# Shaping a minibinder against FabG

The binder covers a patch of the bacterial enzyme FabG, or 3-oxoacyl-[acyl-carrier-protein] reductase, formed by two helices and adjoining loops. Acidic side chains lie toward one end of this patch and basic ones toward the other, with nonpolar surface between them.

Target sequence: MPPPSRPTALVTGGNRGIGRAIAEGLVAKGCAVTIGVRDSDSGSEAAQALGCGSVRFDLEDPDSYFGAMTEAGGFDILVNNAGILNHVSLLAPDSDFDSAMQVMVAAPLDLIRLNLPRWQKTGWGRIVNLSSDWGSFAHGLGGPGAYGIAKAALNALTKALPRDLPPGVKINATCPGWVRTRMGGAAATRSPEKGADTALWLALLPDDGPTGGFFRDRKPIDW

Starting minibinder, 90 residues: MSEEERARRARDRKIHIAYARQIAYQFMKLRERADALTPEEAEQVRRGKRLFFEIRRRISEDPEHLEEALRNLLEALQRLVEKVERRMRQ

Predicted starting complex, target first:
């Protein structure tokens, strides 16, 4: 199936950091972009600056993204970028495990399900999951608390889904590296633009590109 | 509010989210089939979206009646999807 002439894209958490850089890059490539954000006012400001749309998307509240998808949905490209990082021990009573799993695993899966009718009709799609080498067994499952567990689950989802998706729909995960954002901190040396590069490449893959893979700097890395 | 009432509300919320997910999926199917809808069917979809929004806004106030409304909406949307899909096969 040929790609859409002007692909539509949803980027979760697209108002700041790596998500914003991805949204900006997709706009620059001619995509019609919508960013999904928790706060409508900051989302509208970012969307105006980027020349894209915005929609309120609280990934901890399924009702919010069910509503948002029915109003704005039907996307060719889905970028699951939103995440949370908490340094609380996984064994602590106040661990953010349930929130991490909801935001970084359950919501991505729900968005994929809800968007499936679009991909069944068009036969073309790209799903990009922003993951981490902290979710990699090969890299030792580093990272604090629930974050690595959730990213490992997101990696598993990425690897498992190709057989259930329409043939022209690709799903891949990327590790953006340690990026200078609110999550990554001021000590990180990698720019948000560099962190976004592999996601942009995955979002715009040709038909003979990979699916079910895990990538950093446009190269496969081990799970 | 008692602990028993709090637990019941949590179970009801899971059920309501499950219905809402299915309803949202039907709207997504109808969106992709928009060119196959009659004007009357397109109006049904618009009314259904308004009803879905109103149910979600009010469900904490009247969970039993509005859960039934979710079921009825889901069934109506499923019938509409089936009708549209049948017509598209002809």

All structures and binding effects described here are computed predictions, and none has been measured. Each mutant is made from the best design so far and compared with it.

## Helix 1 and the target's charged edges

Changing binder Gln22 to Arg would impair recognition of the target. True? Not true; predicted recognition stays steady. Neither side chain makes a lasting target contact from this helix 1 position, and the starting design is kept.

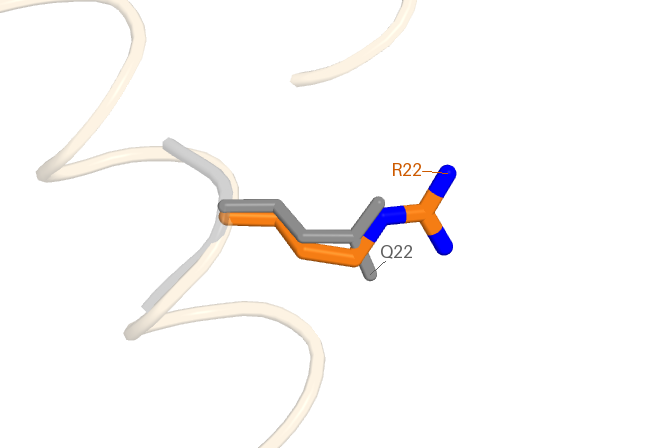
Gln22 to Arg, with the old side chain gray and the new one orange; target residues, blue in close-ups, are too distant to appear here. In every panel, a dashed line is a polar contact in that particular model; only those that persist from model to model count as bonds in the text.

Do Tyr25 to Asp, Glu32 to Asp and Arg56 to Asn together leave the target bound more firmly? No, far less firmly in the prediction. In the starting design, Tyr25 lies against the target's Arg113 and Pro117, Glu32 forms a salt bridge with its Arg118, and Arg56, on helix 2, hydrogen-bonds to its Asp63 backbone. The mutant cannot be placed reliably, so the loss is not traceable to any one substitution.

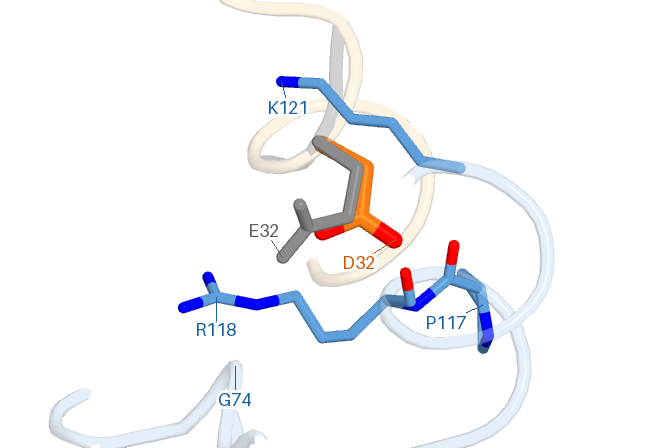
Glu32 to Asp, laid onto the earlier pose near target Pro117, Arg118 and Lys121.

True or false: Arg31 to Leu, Glu32 to Asp and Arg56 to Lys would favor binding? False; they are predicted to disfavor it greatly, leaving no dependable binding arrangement. Leucine cannot keep Arg31's hydrogen bond to the target's Gly73 backbone. Asp32 recurs from the previous mutant, which makes it a suspect, though it is not tested alone.

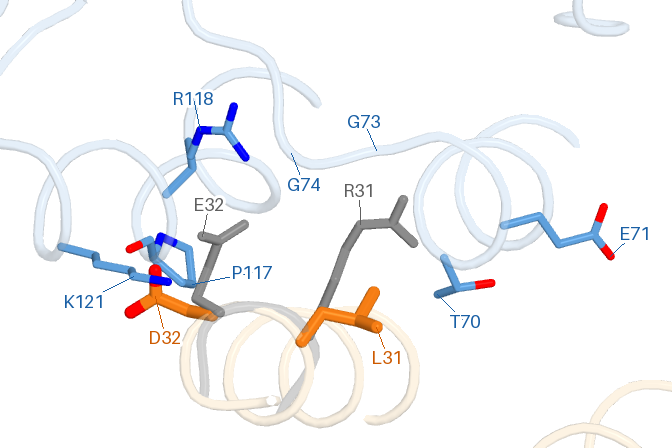
Glu32 to Asp and Arg31 to Leu, laid onto the earlier pose near target Gly73, Arg118 and Lys121.

Is the mutant with Arg31 to Leu, Glu32 to Asn and Arg56 to Pro predicted to bind more strongly? No, it appears comparable, and the starting design stays. Leu31 and Met28 now touch target Thr70, while Pro56 makes no lasting contact. Asn32 gives up the salt bridge but remains against the target's Pro117 and Arg118 and hydrogen-bonds to its Gly73 backbone. Aspartate normally cannot donate such a bond, which may explain the contrast with the Asp32 mutants.

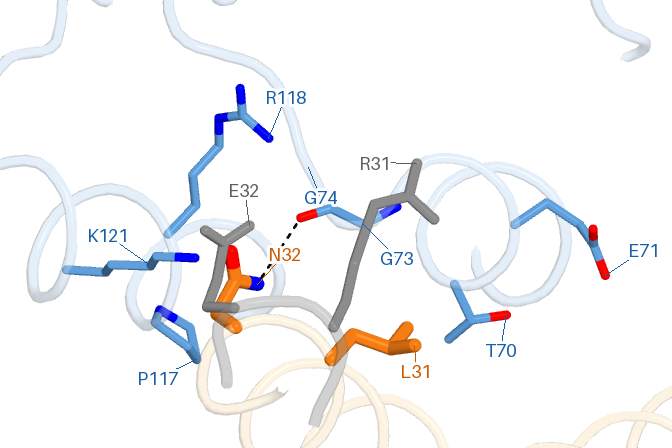
Glu32 to Asn and Arg31 to Leu beside target Thr70, Gly73, Pro117 and Arg118.

## The middle of the patch

Changing Met28 to Ile would impair recognition. True? True, predicted recognition is impaired. From helix 1, Met28 reaches the target's Met69, Gly73 and Leu114. Isoleucine trades Gly73 for Thr70 and Pro117, and binder Lys49 swaps its hydrogen bond to target Thr70 for a salt bridge with Glu71. Contacts remain plentiful, so the cost may lie in fitting a side chain that branches close to the backbone.

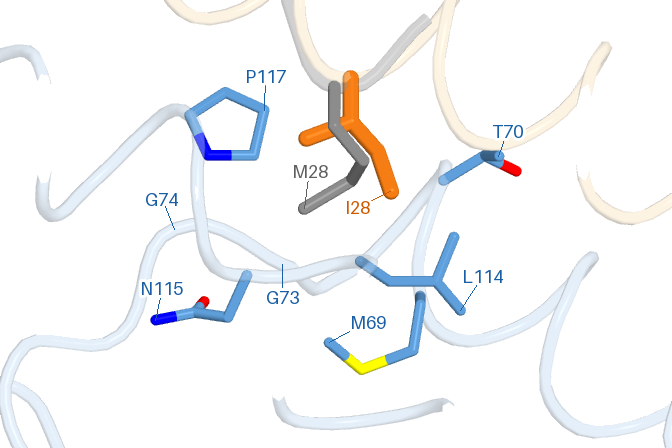
Met28 to Ile among target Met69, Thr70, Gly73, Leu114 and Pro117.

Would Met28 to Ala, Arg56 to Leu and Ile59 to Phe leave the target held more firmly? Yes, more firmly by prediction, and all three are carried forward. Ala28 touches target Pro117, Leu56 rests against target Asp63, and position 59 stays off the interface. Binder His16 gains a hydrogen bond to Asp63 and Ala24 reaches target Leu114, although Lys49 loses its hydrogen bond to Thr70. The small alanine may let helix 1 settle closer, but the credit belongs to the set.

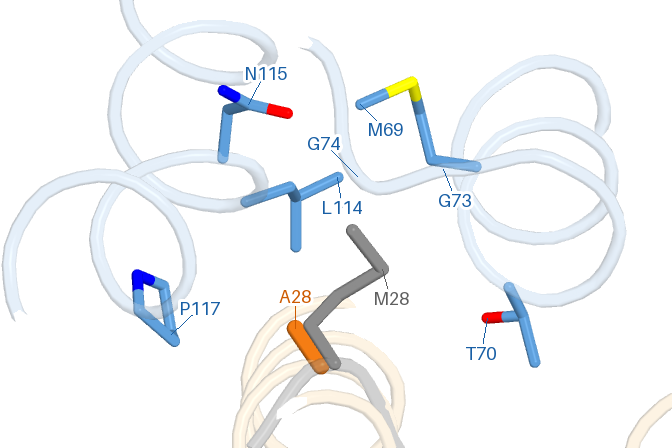
Met28 to Ala near target Met69, Gly73, Leu114 and Pro117.

True or false: relative to this new best design so far, Phe52 to Lys would favor binding? False; predicted binding is much weaker. Phe52, on helix 2, lays its ring against target Thr70, whereas the mutant has no trustworthy placement. A flexible, charged side chain probably replaces that nonpolar cover poorly.

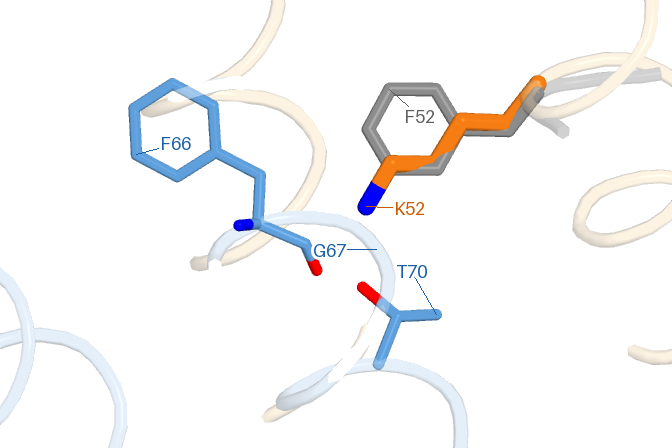
Phe52 to Lys, laid onto the earlier pose beside target Phe66, Gly67 and Thr70.

## Around target Pro117 and Thr70

Is the Lys29 to Leu mutant predicted to bind more strongly? No, it appears comparable, and lysine stays. Both side chains reach from helix 1 to target Pro117, suggesting that this contact uses lysine's carbon chain and does not need its charge.

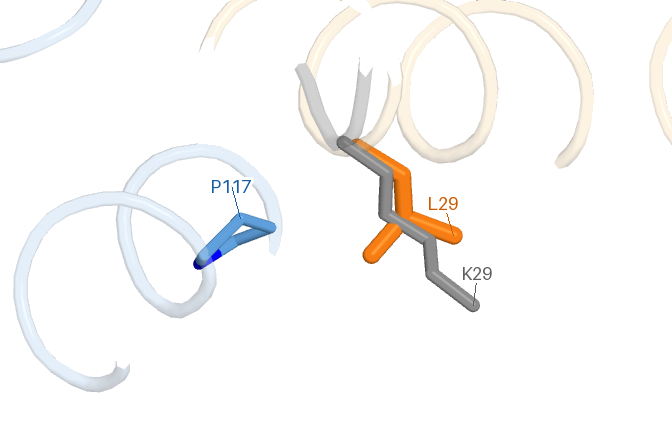
Lys29 to Leu next to target Pro117.

Changing Lys49 to Ile would impair recognition. True? Not true; modelled recognition holds steady, and the substitution is set aside. Isoleucine keeps this helix 2 position against target Thr70. Binder Phe52 and Phe53 lose touch with that threonine, at no evident net cost.

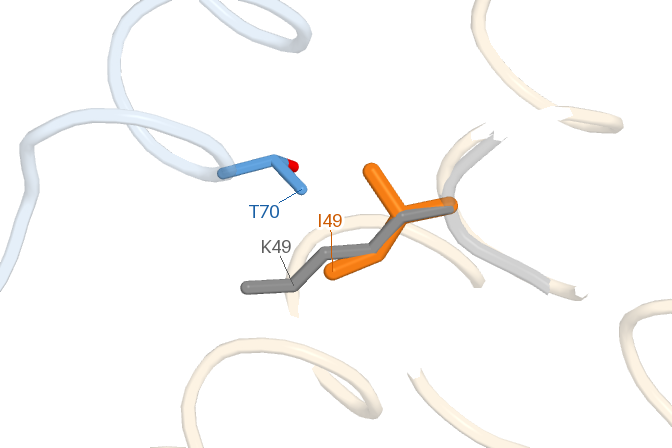
Lys49 to Ile next to target Thr70.

Does Glu32 to Lys leave the target bound more firmly? No, it is expected to be bound far less firmly. Glu32 nestles among the target's Pro117, Arg118 and Lys121, pairing with the arginine. Lysine brings positive charge to an already positive corner, and repulsion is a likely reason that no reliable complex emerges.

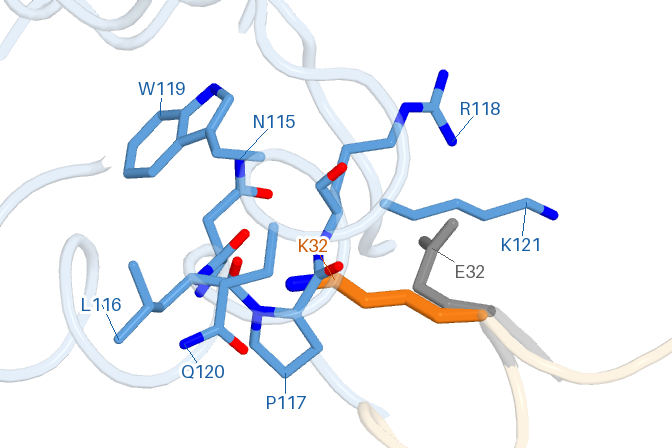
Glu32 to Lys, laid onto the earlier pose near target Pro117, Arg118 and Lys121.

## The flanks of the interface and beyond

True or false: Gln44 to Glu would favor binding? False; computed binding is essentially unaffected, and glutamine stays. This helix 2 position has no persistent target contact before or after, so the added charge presumably finds no partner on FabG.

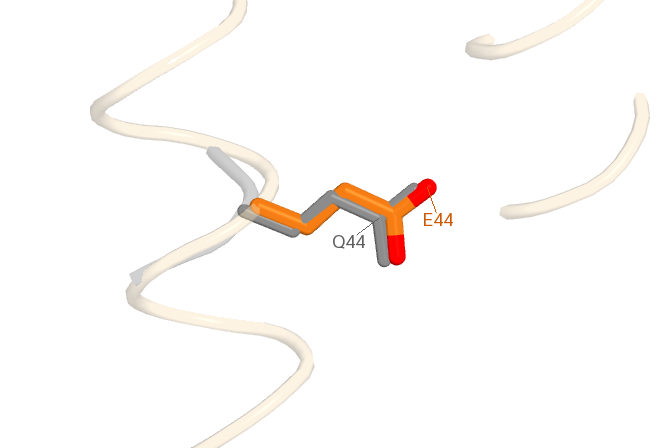
Gln44 to Glu, with no target residue near enough to draw.

Is the mutant with Tyr25 to Val, Phe27 to Ile and Phe53 to Leu predicted to bind more strongly? No, it appears comparable and is not kept. Position 25 shifts from target Pro117 to Leu114, Ile27 still meets target Thr70, and Leu53 covers the target's Gly67, Thr70 and Glu71 as phenylalanine does. Nonpolar side chains without rings seem sufficient in this combination.

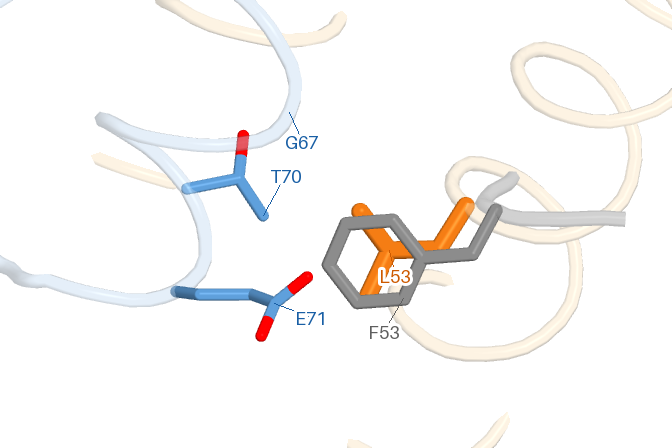
Phe53 to Leu against target Gly67, Thr70 and Glu71.

Might His65 to Phe leave the target bound more firmly? Yes, more firmly in the model, and this mutant becomes the best design so far. Position 65 lies in a binder loop, where neither side chain steadily touches the target, and binder Arg13 even loses its salt bridge to target Asp61. The contacts do not explain the gain; an effect on the binder's own fold is one possibility.

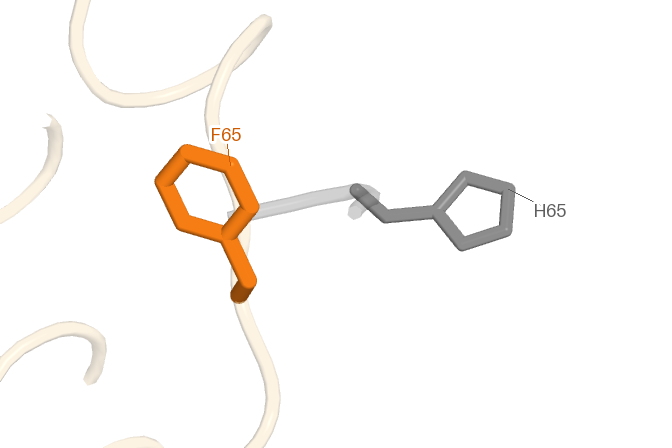
His65 to Phe, with the old binder laid onto the new pose and no target residue close enough to show.

## The binder face over Thr70, Gly73 and Pro117

True or false: Lys49 to Ser would favor binding? False; it is predicted to disfavor it. Lysine lies along target Thr70, which serine only grazes. Since isoleucine is tolerated here, enough hydrocarbon to reach the threonine seems to matter more than charge.

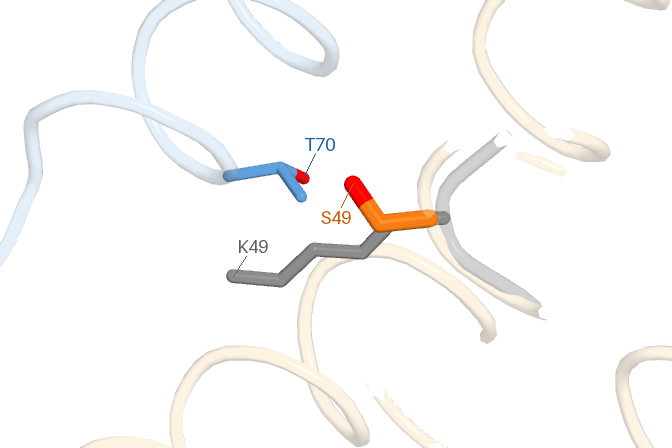
Lys49 to Ser beside target Thr70.

Is the mutant with Ala20 to Leu, Ala28 to Val and Lys29 to Gly predicted to bind more strongly? No, it appears to bind far more weakly. Leu20 stays on target Phe66, Val28 adds contact with target Thr70 and Leu114, and Gly29 hardly reaches Pro117. Binder His16 loses its hold on Asp63, although Arg13 and Arg31 gain polar contacts. Extra bulk may prop helix 1 away and glycine may loosen it, but these effects cannot be separated.

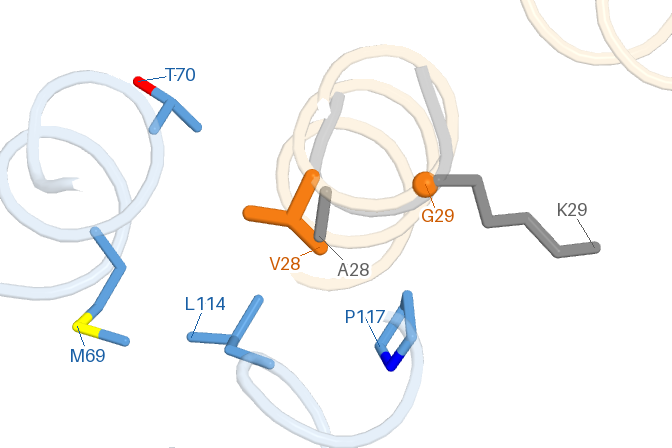
Ala28 to Val and Lys29 to Gly near target Met69, Thr70, Leu114 and Pro117.

Changing Tyr25 to Ala, Lys29 to Pro and Arg31 to Glu would impair recognition. True? True, predicted recognition is severely impaired. Tyr25 and Lys29 ordinarily flank target Pro117, while Arg31 lies over the target's Gly73 and Gly74. The mutant has no credible docked arrangement to inspect, but alanine removes bulk and proline may disrupt helix 1.

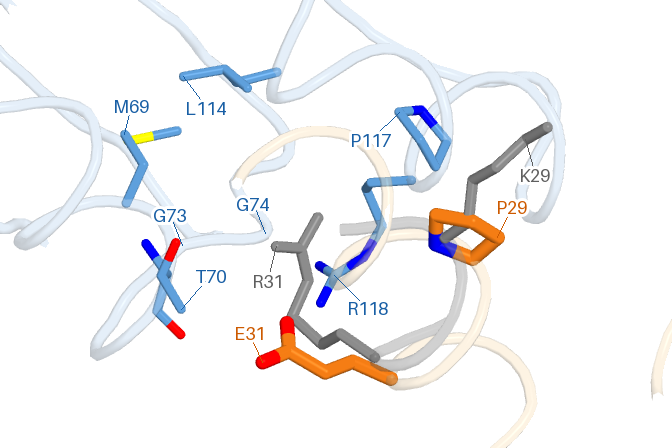
Arg31 to Glu and Lys29 to Pro, laid onto the earlier pose near target Gly73, Gly74, Pro117 and Arg118.

## The interface as a whole

The best design overall carries Met28 to Ala, Arg56 to Leu, Ile59 to Phe and His65 to Phe. It is predicted to bind better than the starting design, with a confidently modelled interface.

Final sequence: MSEEERARRARDRKIHIAYARQIAYQFAKLRERADALTPEEAEQVRRGKRLFFEILRRFSEDPEFLEEALRNLLEALQRLVEKVERRMRQ

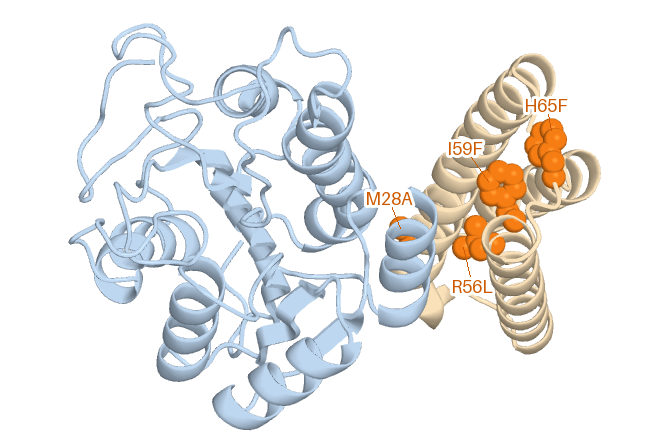
The final complex, with the target pale blue, the binder pale orange and side chains that differ from the start as orange spheres.

The predictions favor a helix 1 that lies close to the target's Phe66, Leu114 and Pro117, with small side chains at binder positions 20, 24 and 28 and larger ones offering nonpolar surface at 17, 25, 27 and 29. Polar contacts frame this strip: binder His16 with target Asp63, Arg21 with Asp110, and Glu32 with Arg118. The roles of positions 16, 17, 21 and 24 rest on modelled contacts alone. Position 32 suits glutamate, with asparagine tolerated in one combination.

On helix 2, the predictions favor covering target Thr70 with Phe52, a sizeable side chain such as lysine or isoleucine at 49, and a nonpolar one at 53. They also favor Phe65, away from the interface. They argue against lysine at 32 or 52, isoleucine at 28 and serine at 49. From combined substitutions only, they also counsel caution with aspartate at 32, added bulk at 20, valine at 28, and glycine or proline at 29.